# Refining a minibinder against a Spongiibacter PaaI family thioesterase

The target is a PaaI family thioesterase from Spongiibacter.

Target sequence: MSDHTQSALAIPEGFRPIRSGSPFDERFGGVYCKEDGNRFLLGFRVQPHHLNDGGTLHGGVMATLADWQLEGVRPQLGISAEVITPTISLSVEYLAPSTVGTWLECRAELQKRTGRMAFTRAELYADETLVARSSAIYHLPRGA

Starting binder: SEDDKDYYFKLEGKRGIVEVFVWQPPDITFIAITLNGKVRYLLSGKLSEELIRKAFDAVEKLMQ

Modelled complex:
């Protein structure tokens, strides 16, 4: 029997857990953010409960990560984490499969802001491989 | 979010690398077991002797 070392899979440097508070986020698992200039990168480590019955990443889990692209651009919008920004539209193009143990990361950019809406785009990476693209529209409350 | 909910083990067997991924919120345990990056077993349930035995059996099969 070979030498076995138990280790937790590392979270990439600079990422810290974020406090979400919602029952959905608690059941989803550990979600992390990292400052990246004037935005946040969002990510998590793929765990067994994120998989479909074929053993690859569930498409709905990828869409969940994609829906966090607004969180990534809050610094560009000048709004705090407490500002409620409901999703109006979310589109995800799935480019490649992912599997358990992979670090999934959402890298978002603010594309346009009006007085009531934010338009965003995101690239989603499994480690260093682009695995999805996304765009979204979010409602911004008055005075945001 | 909560510390110590996930565990990872890596084992080298005759047919390749066996990896065990565990996610364990308070009321349920999820386990994925891979051989060379491909998921071969998915197990879930309350933590119990039966679940643990199934996981060990699966690993033993893949280590041969």
């Amino acid at each position: 029997m070979s030498d076995h070392t138990q280790s937790a899979l590392a979270i990439p440097e600079g990422f810290r857990p974020i406090r979400s508070g919602s029952p959905f986020d608690e059941r989803f698992g550990g979600v992390y953010c990292k400052e990246d200039g004037n935005r946040f990168l969002l990510g998590f480590r793929v765990q067994p409960h994120h998989l479909n019955d074929g053993g690859t990443l569930h498409g709905g889990v990828m869409a969940t990560l994609a829906d966090w692209q607004l969180e990534g651009v809050r610094p560009q919008l000048g709004i705090s984490a407490e500002v409620i920004t409901p999703t109006i539209s979310l589109s995800v193009e799935y480019l490649a499969p992912s599997t358990v143990g992979t670090w999934l990361e959402c890298r978002a950019e603010l594309q346009k802001r009006t007085g009531r809406m934010a338009f965003t785009r995101a690239e989603l990476y499994a480690d260093e491989t682009l695995v999805a693209r996304s765009s979204a529209i979010y409602h911004l409350p008055r005075g945001a | 979010s909560e510390d110590d909910k996930d565990y990872y083990f890596k084992l080298e067997g005759k047919r390749g690398i066996v990896e065990v991924f565990v996610w364990q919120p308070p009321d349920i345990t999820f386990i994925a077991i891979t051989l060379n990056g491909k998921v071969r077993y998915l197990l879930s349930g309350k933590l119990s002797e039966e679940l643990i035995r199934k996981a060990f059996d699966a690993v033993e099969k893949l280590m041969q």

Every structure and binding outcome here is computed, not measured.

## Round 1

Binder Asp6 to Leu and Lys10 to Asn come together. In the first strand, Asp6 hydrogen-bonds to and rests against target Gln47, while Lys10 grazes target His4 and Thr5. With these mutations, binding would probably be compromised. The model cannot place the variant reliably. Leucine cannot make that hydrogen bond, but either mutation could be responsible. The starting binder remains the best design so far, and stays so until a variant beats it.

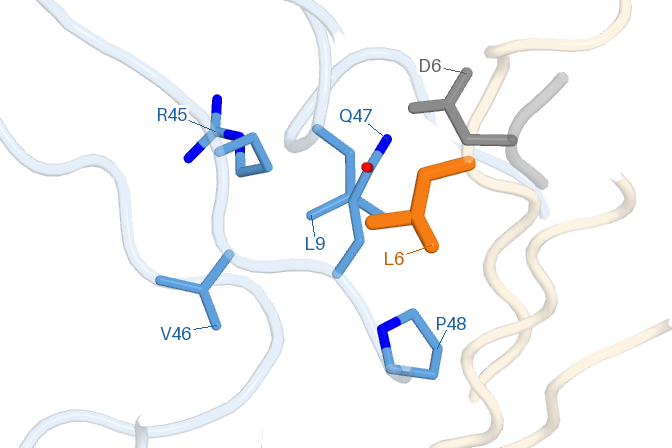
Binder Asp6 to Leu near target Gln47 and Pro48, with the old side chain gray, the new one orange and target residues blue. These views use one predicted model apiece and draw its polar contacts as dashes; the description keeps to bonds found in a majority of the models.

## Round 2

Binder Phe9 to His changes a first-strand ring lying against target Gln6. The model says this weakens the interface. No dependable binding mode emerges, perhaps because the smaller, more polar ring packs less well.

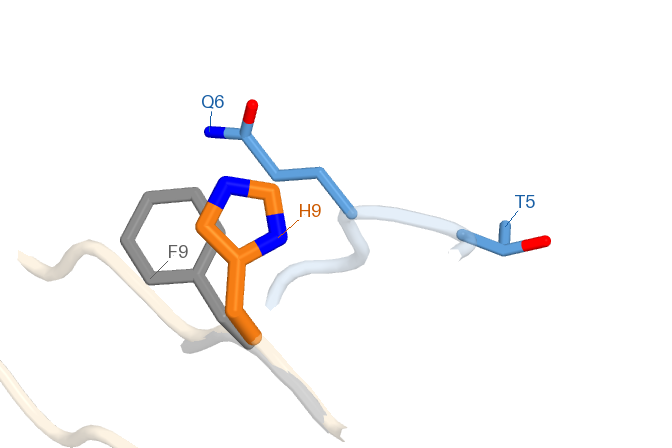
Binder Phe9 to His, overlaid on the earlier pose, with target Thr5 and Gln6.

## Round 3

Binder Val22 to Ile alters a second-strand residue that brushes target Gln47 and Pro48. As far as predicted binding goes, the mutation is neutral, so valine stays. Isoleucine only skims Pro48, and its extra carbon apparently finds little to do.

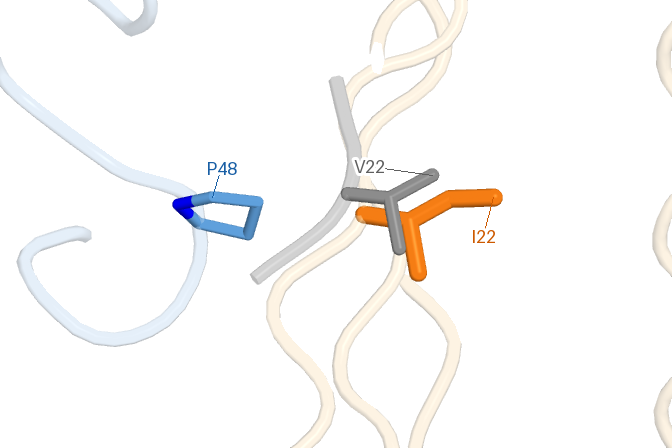
Binder Val22 to Ile beside target Pro48.

## Round 4

Binder Ala32 to Lys is paired with Leu42 to Ile. Ala32, in the third strand, sits against target Pro48 and Val100; Leu42, in the fourth, lightly touches target Leu51, Asn52 and Asp53. This variant's predicted binding is weaker than that of the best design so far, and its placement is uncertain. A long, charged lysine seems ill suited to that nonpolar spot, though its effect is not isolated.

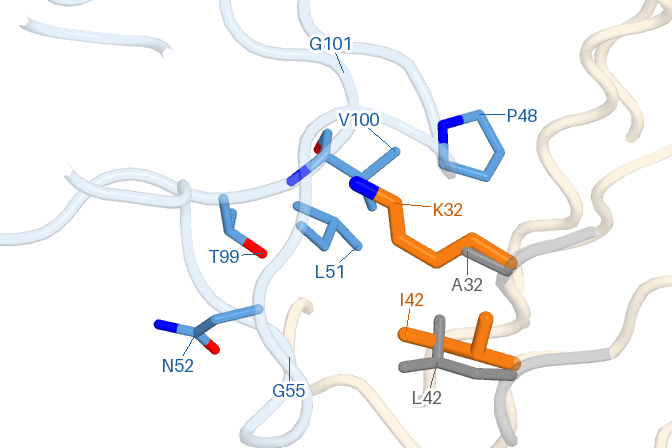
Binder Ala32 to Lys and Leu42 to Ile, overlaid on the earlier pose, near target Pro48, Leu51, Asn52 and Val100.

## Round 5

Binder Val22 to Met and Ala32 to Leu change a marginal contact with target Gln47 and Pro48 and a close one with target Pro48 and Val100. With both made, binding would probably suffer. The model settles on no clear arrangement. Leucine is nonpolar, so the trouble at position 32 may be size, although the methionine could also be to blame.

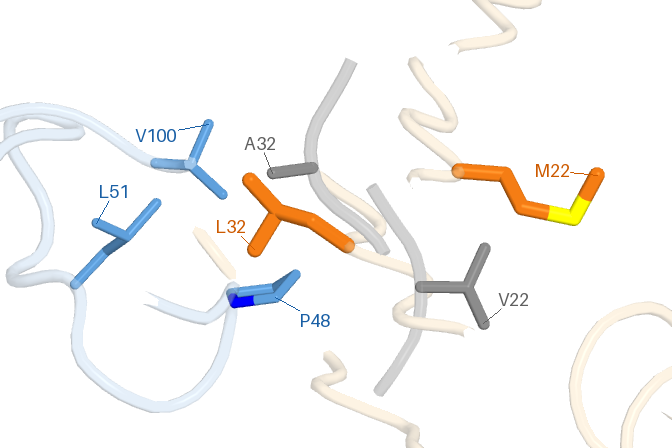
Binder Val22 to Met and Ala32 to Leu near target Pro48, Leu51 and Val100.

## Round 6

Binder Leu11 to Gln and Glu12 to Thr both fall in the first strand. Leu11 has no consistent target contact, and Glu12 just reaches target His4. The model says the pair weakens the interface, and it cannot dock the variant convincingly. Such sparse contacts do not explain the loss.

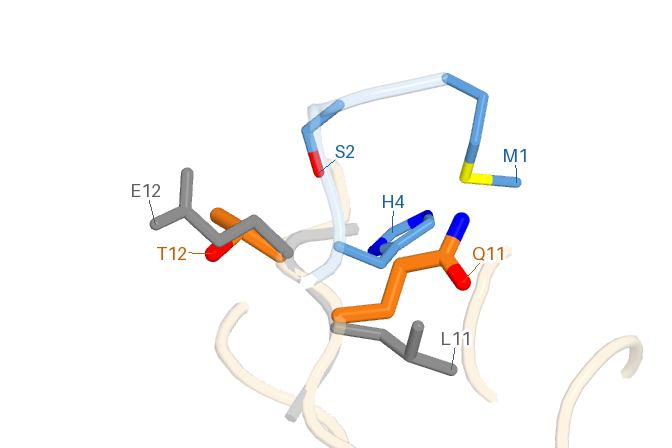
Binder Leu11 to Gln and Glu12 to Thr, overlaid on the earlier pose, near target Met1, Ser2 and His4.

## Round 7

Binder Asp6 to Tyr replaces the side chain that hydrogen-bonds to target Gln47. For predicted binding, the mutation is neutral and is not kept. Tyrosine lies against Gln47 without the hydrogen bond, suggesting that this bond is dispensable.

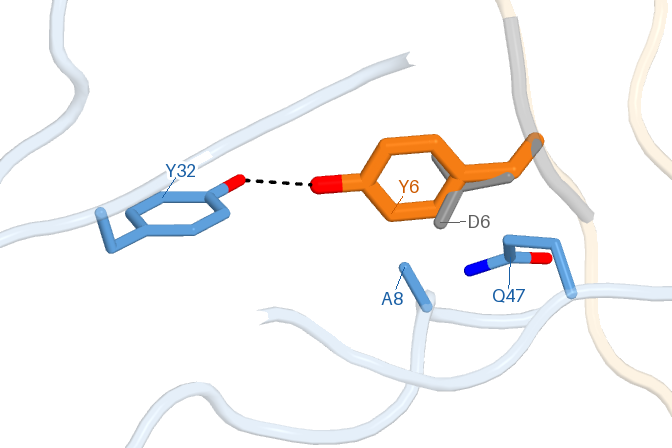
Binder Asp6 to Tyr with target Ala8, Tyr32 and Gln47.

## Round 8

Binder Tyr8 to Thr accompanies Phe30 to His. Tyr8, in the first strand, leans on target Leu9, and Phe30, in the third, covers target Pro48 and His49. This variant's computed binding falls below that of the best design so far, with no trustworthy pose. Both mutations shrink a nonpolar packing surface, so either could plausibly account for it.

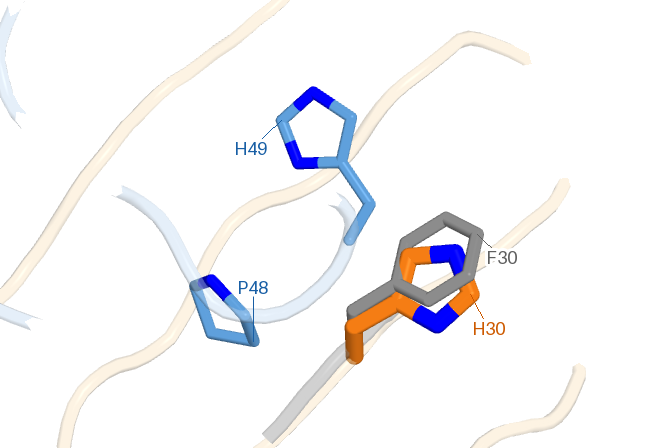
Binder Phe30 to His, overlaid on the earlier pose, with target Pro48 and His49.

## Round 9

Binder Lys10 to Asp reverses a charge that only grazes target His4 and Thr5. If this mutation were made, binding would probably be impaired. The binder's position becomes uncertain. Those light contacts explain little, but aspartate, like the asparagine in round 1, is generally a poorer strand former than lysine.

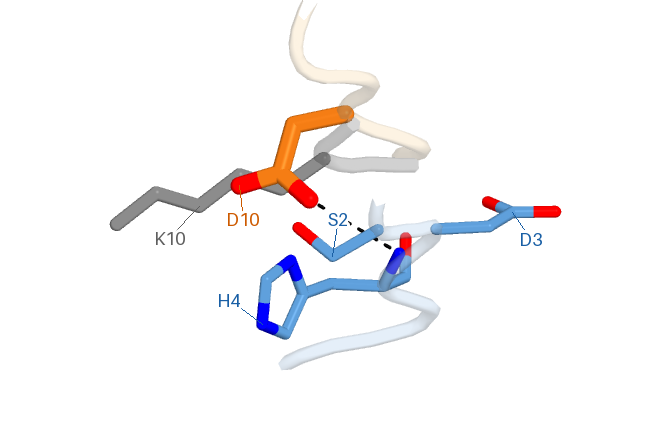
Binder Lys10 to Asp near target Ser2, Asp3 and His4.

## Round 10

Binder Lys5 to Met changes a first-strand residue in slight contact with target Glu26. The model says this weakens the interface, leaving no well-defined complex. Lysine may supply a loose attraction to the glutamate that uncharged methionine cannot.

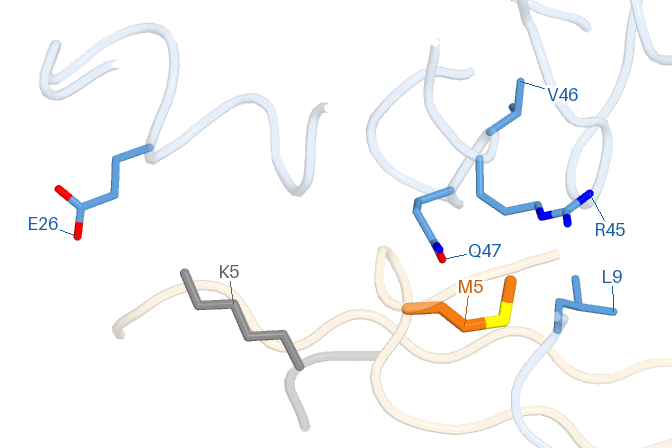
Binder Lys5 to Met, overlaid on the earlier pose, near target Glu26, Arg45 and Gln47.

## Round 11

Binder Tyr7 to Phe joins Lys10 to Gly. In the first strand, Tyr7 brushes target Gln6, and Lys10 skims target His4 and Thr5. As far as modelled binding goes, the combination is detrimental, and the docking is unreliable. Flexible glycine could loosen the strand, consistent with the other Lys10 replacements, but the loss of tyrosine's hydroxyl may matter too.

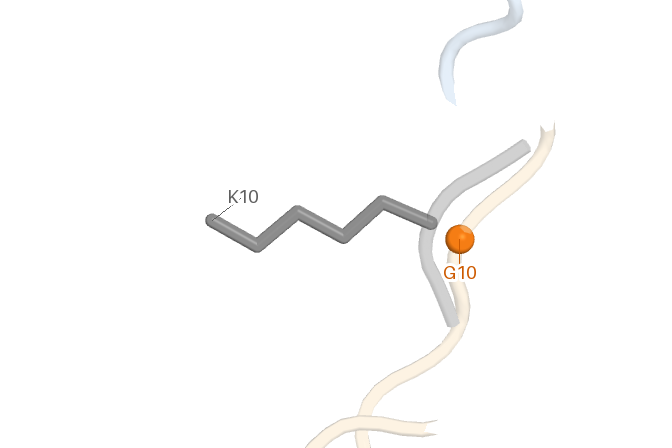
Binder Lys10 to Gly, overlaid on the earlier pose, with no target residue close enough to draw.

## Round 12

Binder Thr34 to Ile affects a third-strand residue at the edge of target Val100. This variant's predicted binding is weaker than that of the best design so far. The model finds no convincing fit. Isoleucine looks a natural partner for valine, and the contacts leave the result unexplained.

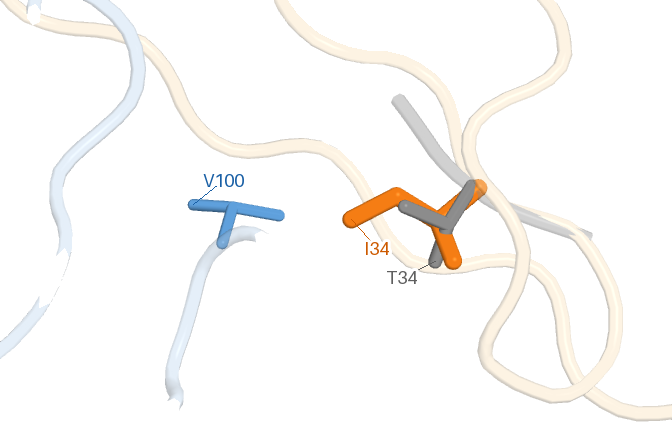
Binder Thr34 to Ile beside target Val100.

## Round 13

Binder Gly37 to Leu adds a side chain to a loop that just meets target Thr99. With this mutation, binding would probably be compromised. No firm pose results, possibly because the loop needs a backbone shape that glycine adopts more easily.

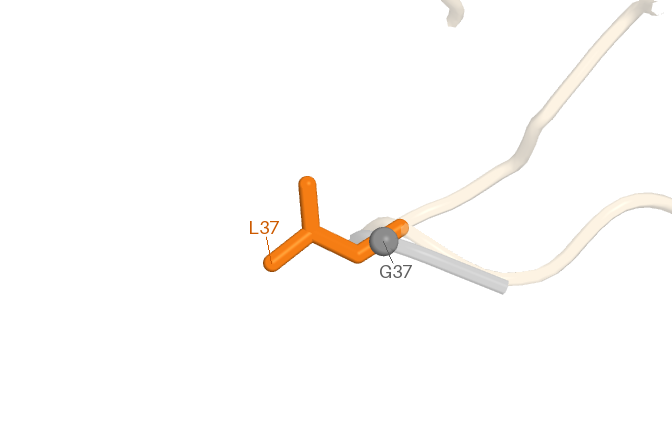
Binder Gly37 to Leu, with no target residue near enough to show.

## Round 14

Binder Phe9 to Leu changes the ring resting on target Gln6. The model says this weakens the interface, and it cannot locate the binder with confidence. Since both histidine and leucine fall short, the position may need a large, flat, nonpolar face.

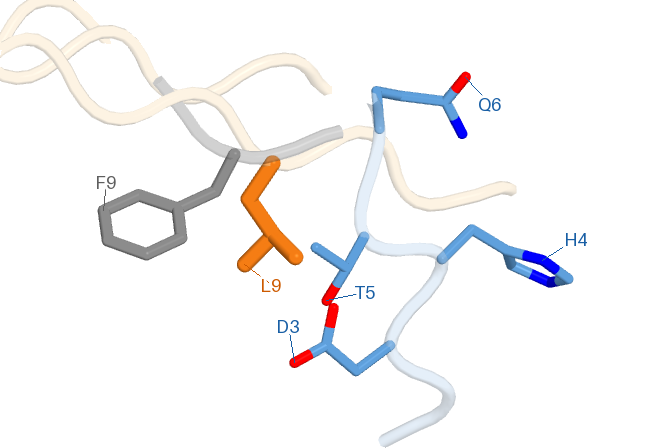
Binder Phe9 to Leu near target Asp3, His4, Thr5 and Gln6.

## Round 15

Binder Ser1 to Asn alters the chain's first residue, which has no lasting target contact. For predicted binding, the mutation is detrimental. The complex is poorly defined, and the contacts offer no explanation.

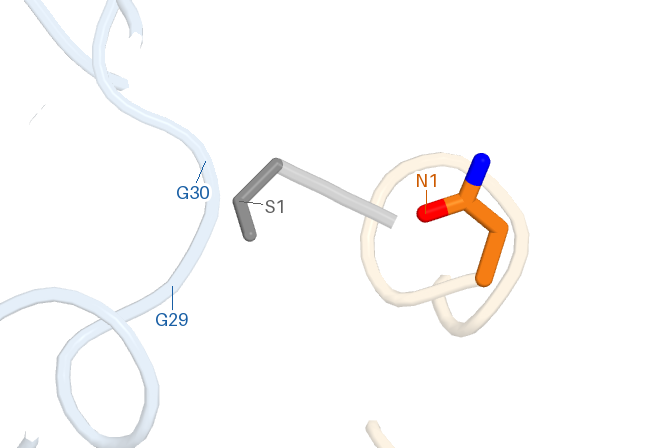
Binder Ser1 to Asn, overlaid on the earlier pose, near target Gly29 and Gly30.

## Round 16

Binder Asp6 to Ser shortens the side chain that hydrogen-bonds to and rests on target Gln47. This variant's predicted binding is stronger than that of the best design so far, and it is carried forward.

Serine only brushes target Ala8 and Gln47. The gains appear elsewhere: binder Glu2 settles against target Gly30, binder Phe9 against target Thr5, and binder Asp27 forms a salt bridge with target Arg27. A small, uncharged residue may let the binder seat itself better, an advantage that bulkier leucine and tyrosine would not offer.

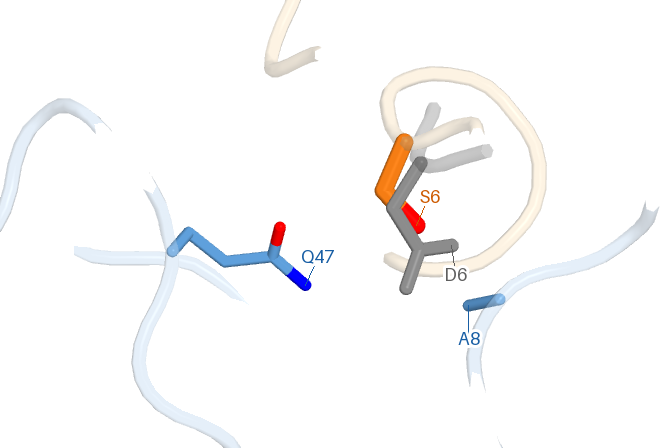
Binder Asp6 to Ser with target Ala8 and Gln47.

## Round 17

Binder Trp23 to Tyr and Phe30 to Tyr are made on the Ser6 design. Trp23, in the second strand, lies against target Gly29, Gln47, Pro48 and His49 and hydrogen-bonds to His49. Phe30 covers target Pro48 and His49. With these mutations, binding would probably improve, so both are kept.

Tyr23 retains the packing on Gln47, Pro48 and His49 but gives up Gly29 and the hydrogen bond, while Tyr30 keeps phenylalanine's partners. Binder Phe21 gains contact with target Leu9, and the binder's Asp27 loses its salt bridge. Tyrosines may fit this patch better while preserving broad rings against the proline and histidine, but neither mutation can be credited alone.

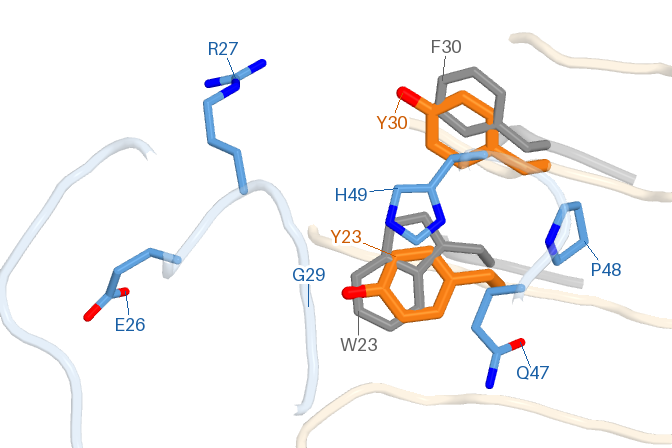
Binder Trp23 to Tyr and Phe30 to Tyr around target Gly29, Gln47, Pro48 and His49.

## Round 18

Binder Pro25 to Gln changes a second-strand residue with no regular target contact. The model says this greatly strengthens the interface, making it the best design so far.

Gln25 hydrogen-bonds to the backbone of target Glu26 and Arg27, and also to the Arg27 side chain. The salt bridge from binder Asp27 to target Arg27 returns, while binder Phe21 leaves target Leu9. Glutamine's amide can both donate and accept hydrogen bonds, which probably lets it anchor this helical stretch of the target as proline could not.

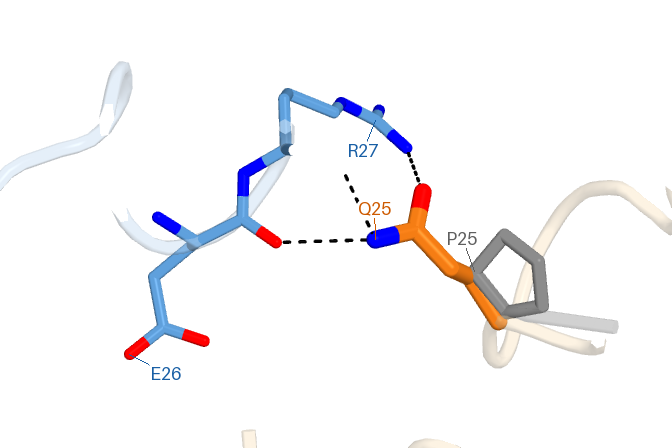
Binder Pro25 to Gln with target Glu26 and Arg27.

## Round 19

Binder Val22 to Ile is tried on the Gln25 design, where valine lightly touches target Gln47 and Pro48. As far as predicted binding goes, it is neutral, and valine is retained. Isoleucine grazes the same residues, again suggesting that the extra carbon adds little.

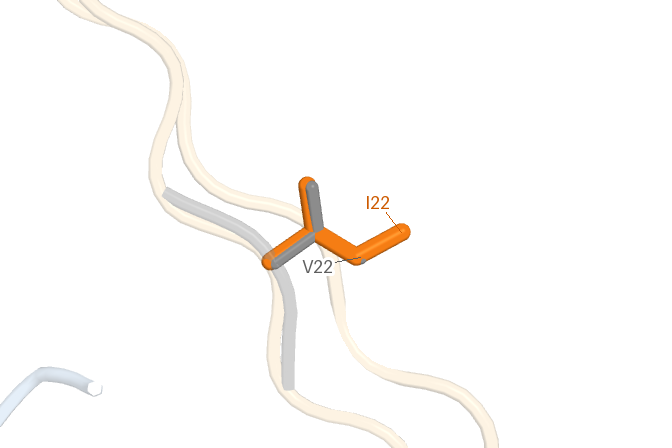
Binder Val22 to Ile, with no target residue within drawing range.

## What this target wants from a binder

The best design overall comes from round 18 and carries Asp6 to Ser, Trp23 to Tyr, Pro25 to Gln and Phe30 to Tyr. Its interface is modelled confidently, and its predicted binding is far better than the starting binder's.

Final binder: SEDDKSYYFKLEGKRGIVEVFVYQQPDITYIAITLNGKVRYLLSGKLSEELIRKAFDAVEKLMQ

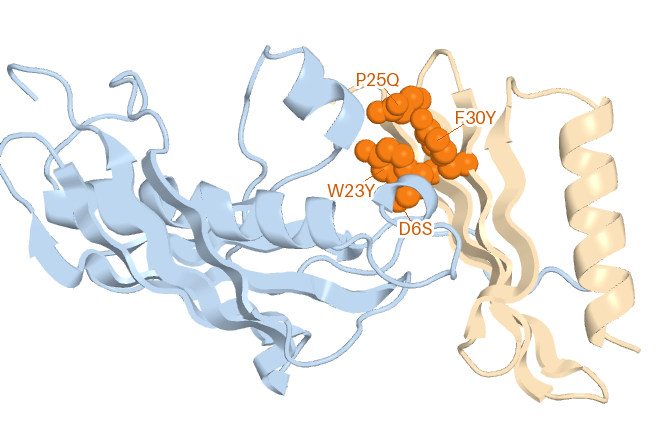
The final complex, with the target pale blue, the binder pale orange and the mutated side chains as orange spheres.

The predictions favor aromatic rings and a small nonpolar residue around target Pro48. Binder Phe21 covers target Pro48, Val100 and Gly101, Tyr30 meets target Pro48 and His49, and Ala32 fits against target Pro48 and Val100. Binder Tyr23 rests on target Gln47 and His49 and, in the final model, hydrogen-bonds to the backbone of target Gly30. Binder Val39 adds packing on target Gly55.

At target Glu26 and Arg27, they favor polar partners: binder Gln25 for hydrogen bonds, the largest single gain, and binder Asp27 for a salt bridge. Binder Ser1 also hydrogen-bonds to target Glu26. Along the target's N-terminal loop, binder Tyr8, Phe9 and Leu11 lie against target Leu9, Thr5 and Ser2 respectively, and serine does best of the residues tried at binder position 6.

The predictions argue against replacing binder Phe9 with smaller residues and, less certainly, against enlarging Ala32. They also favor keeping binder Ser1, Lys5, Lys10, Thr34 and Gly37: each makes little or no contact in the starting design, yet a single substitution at any of them weakens its predicted binding.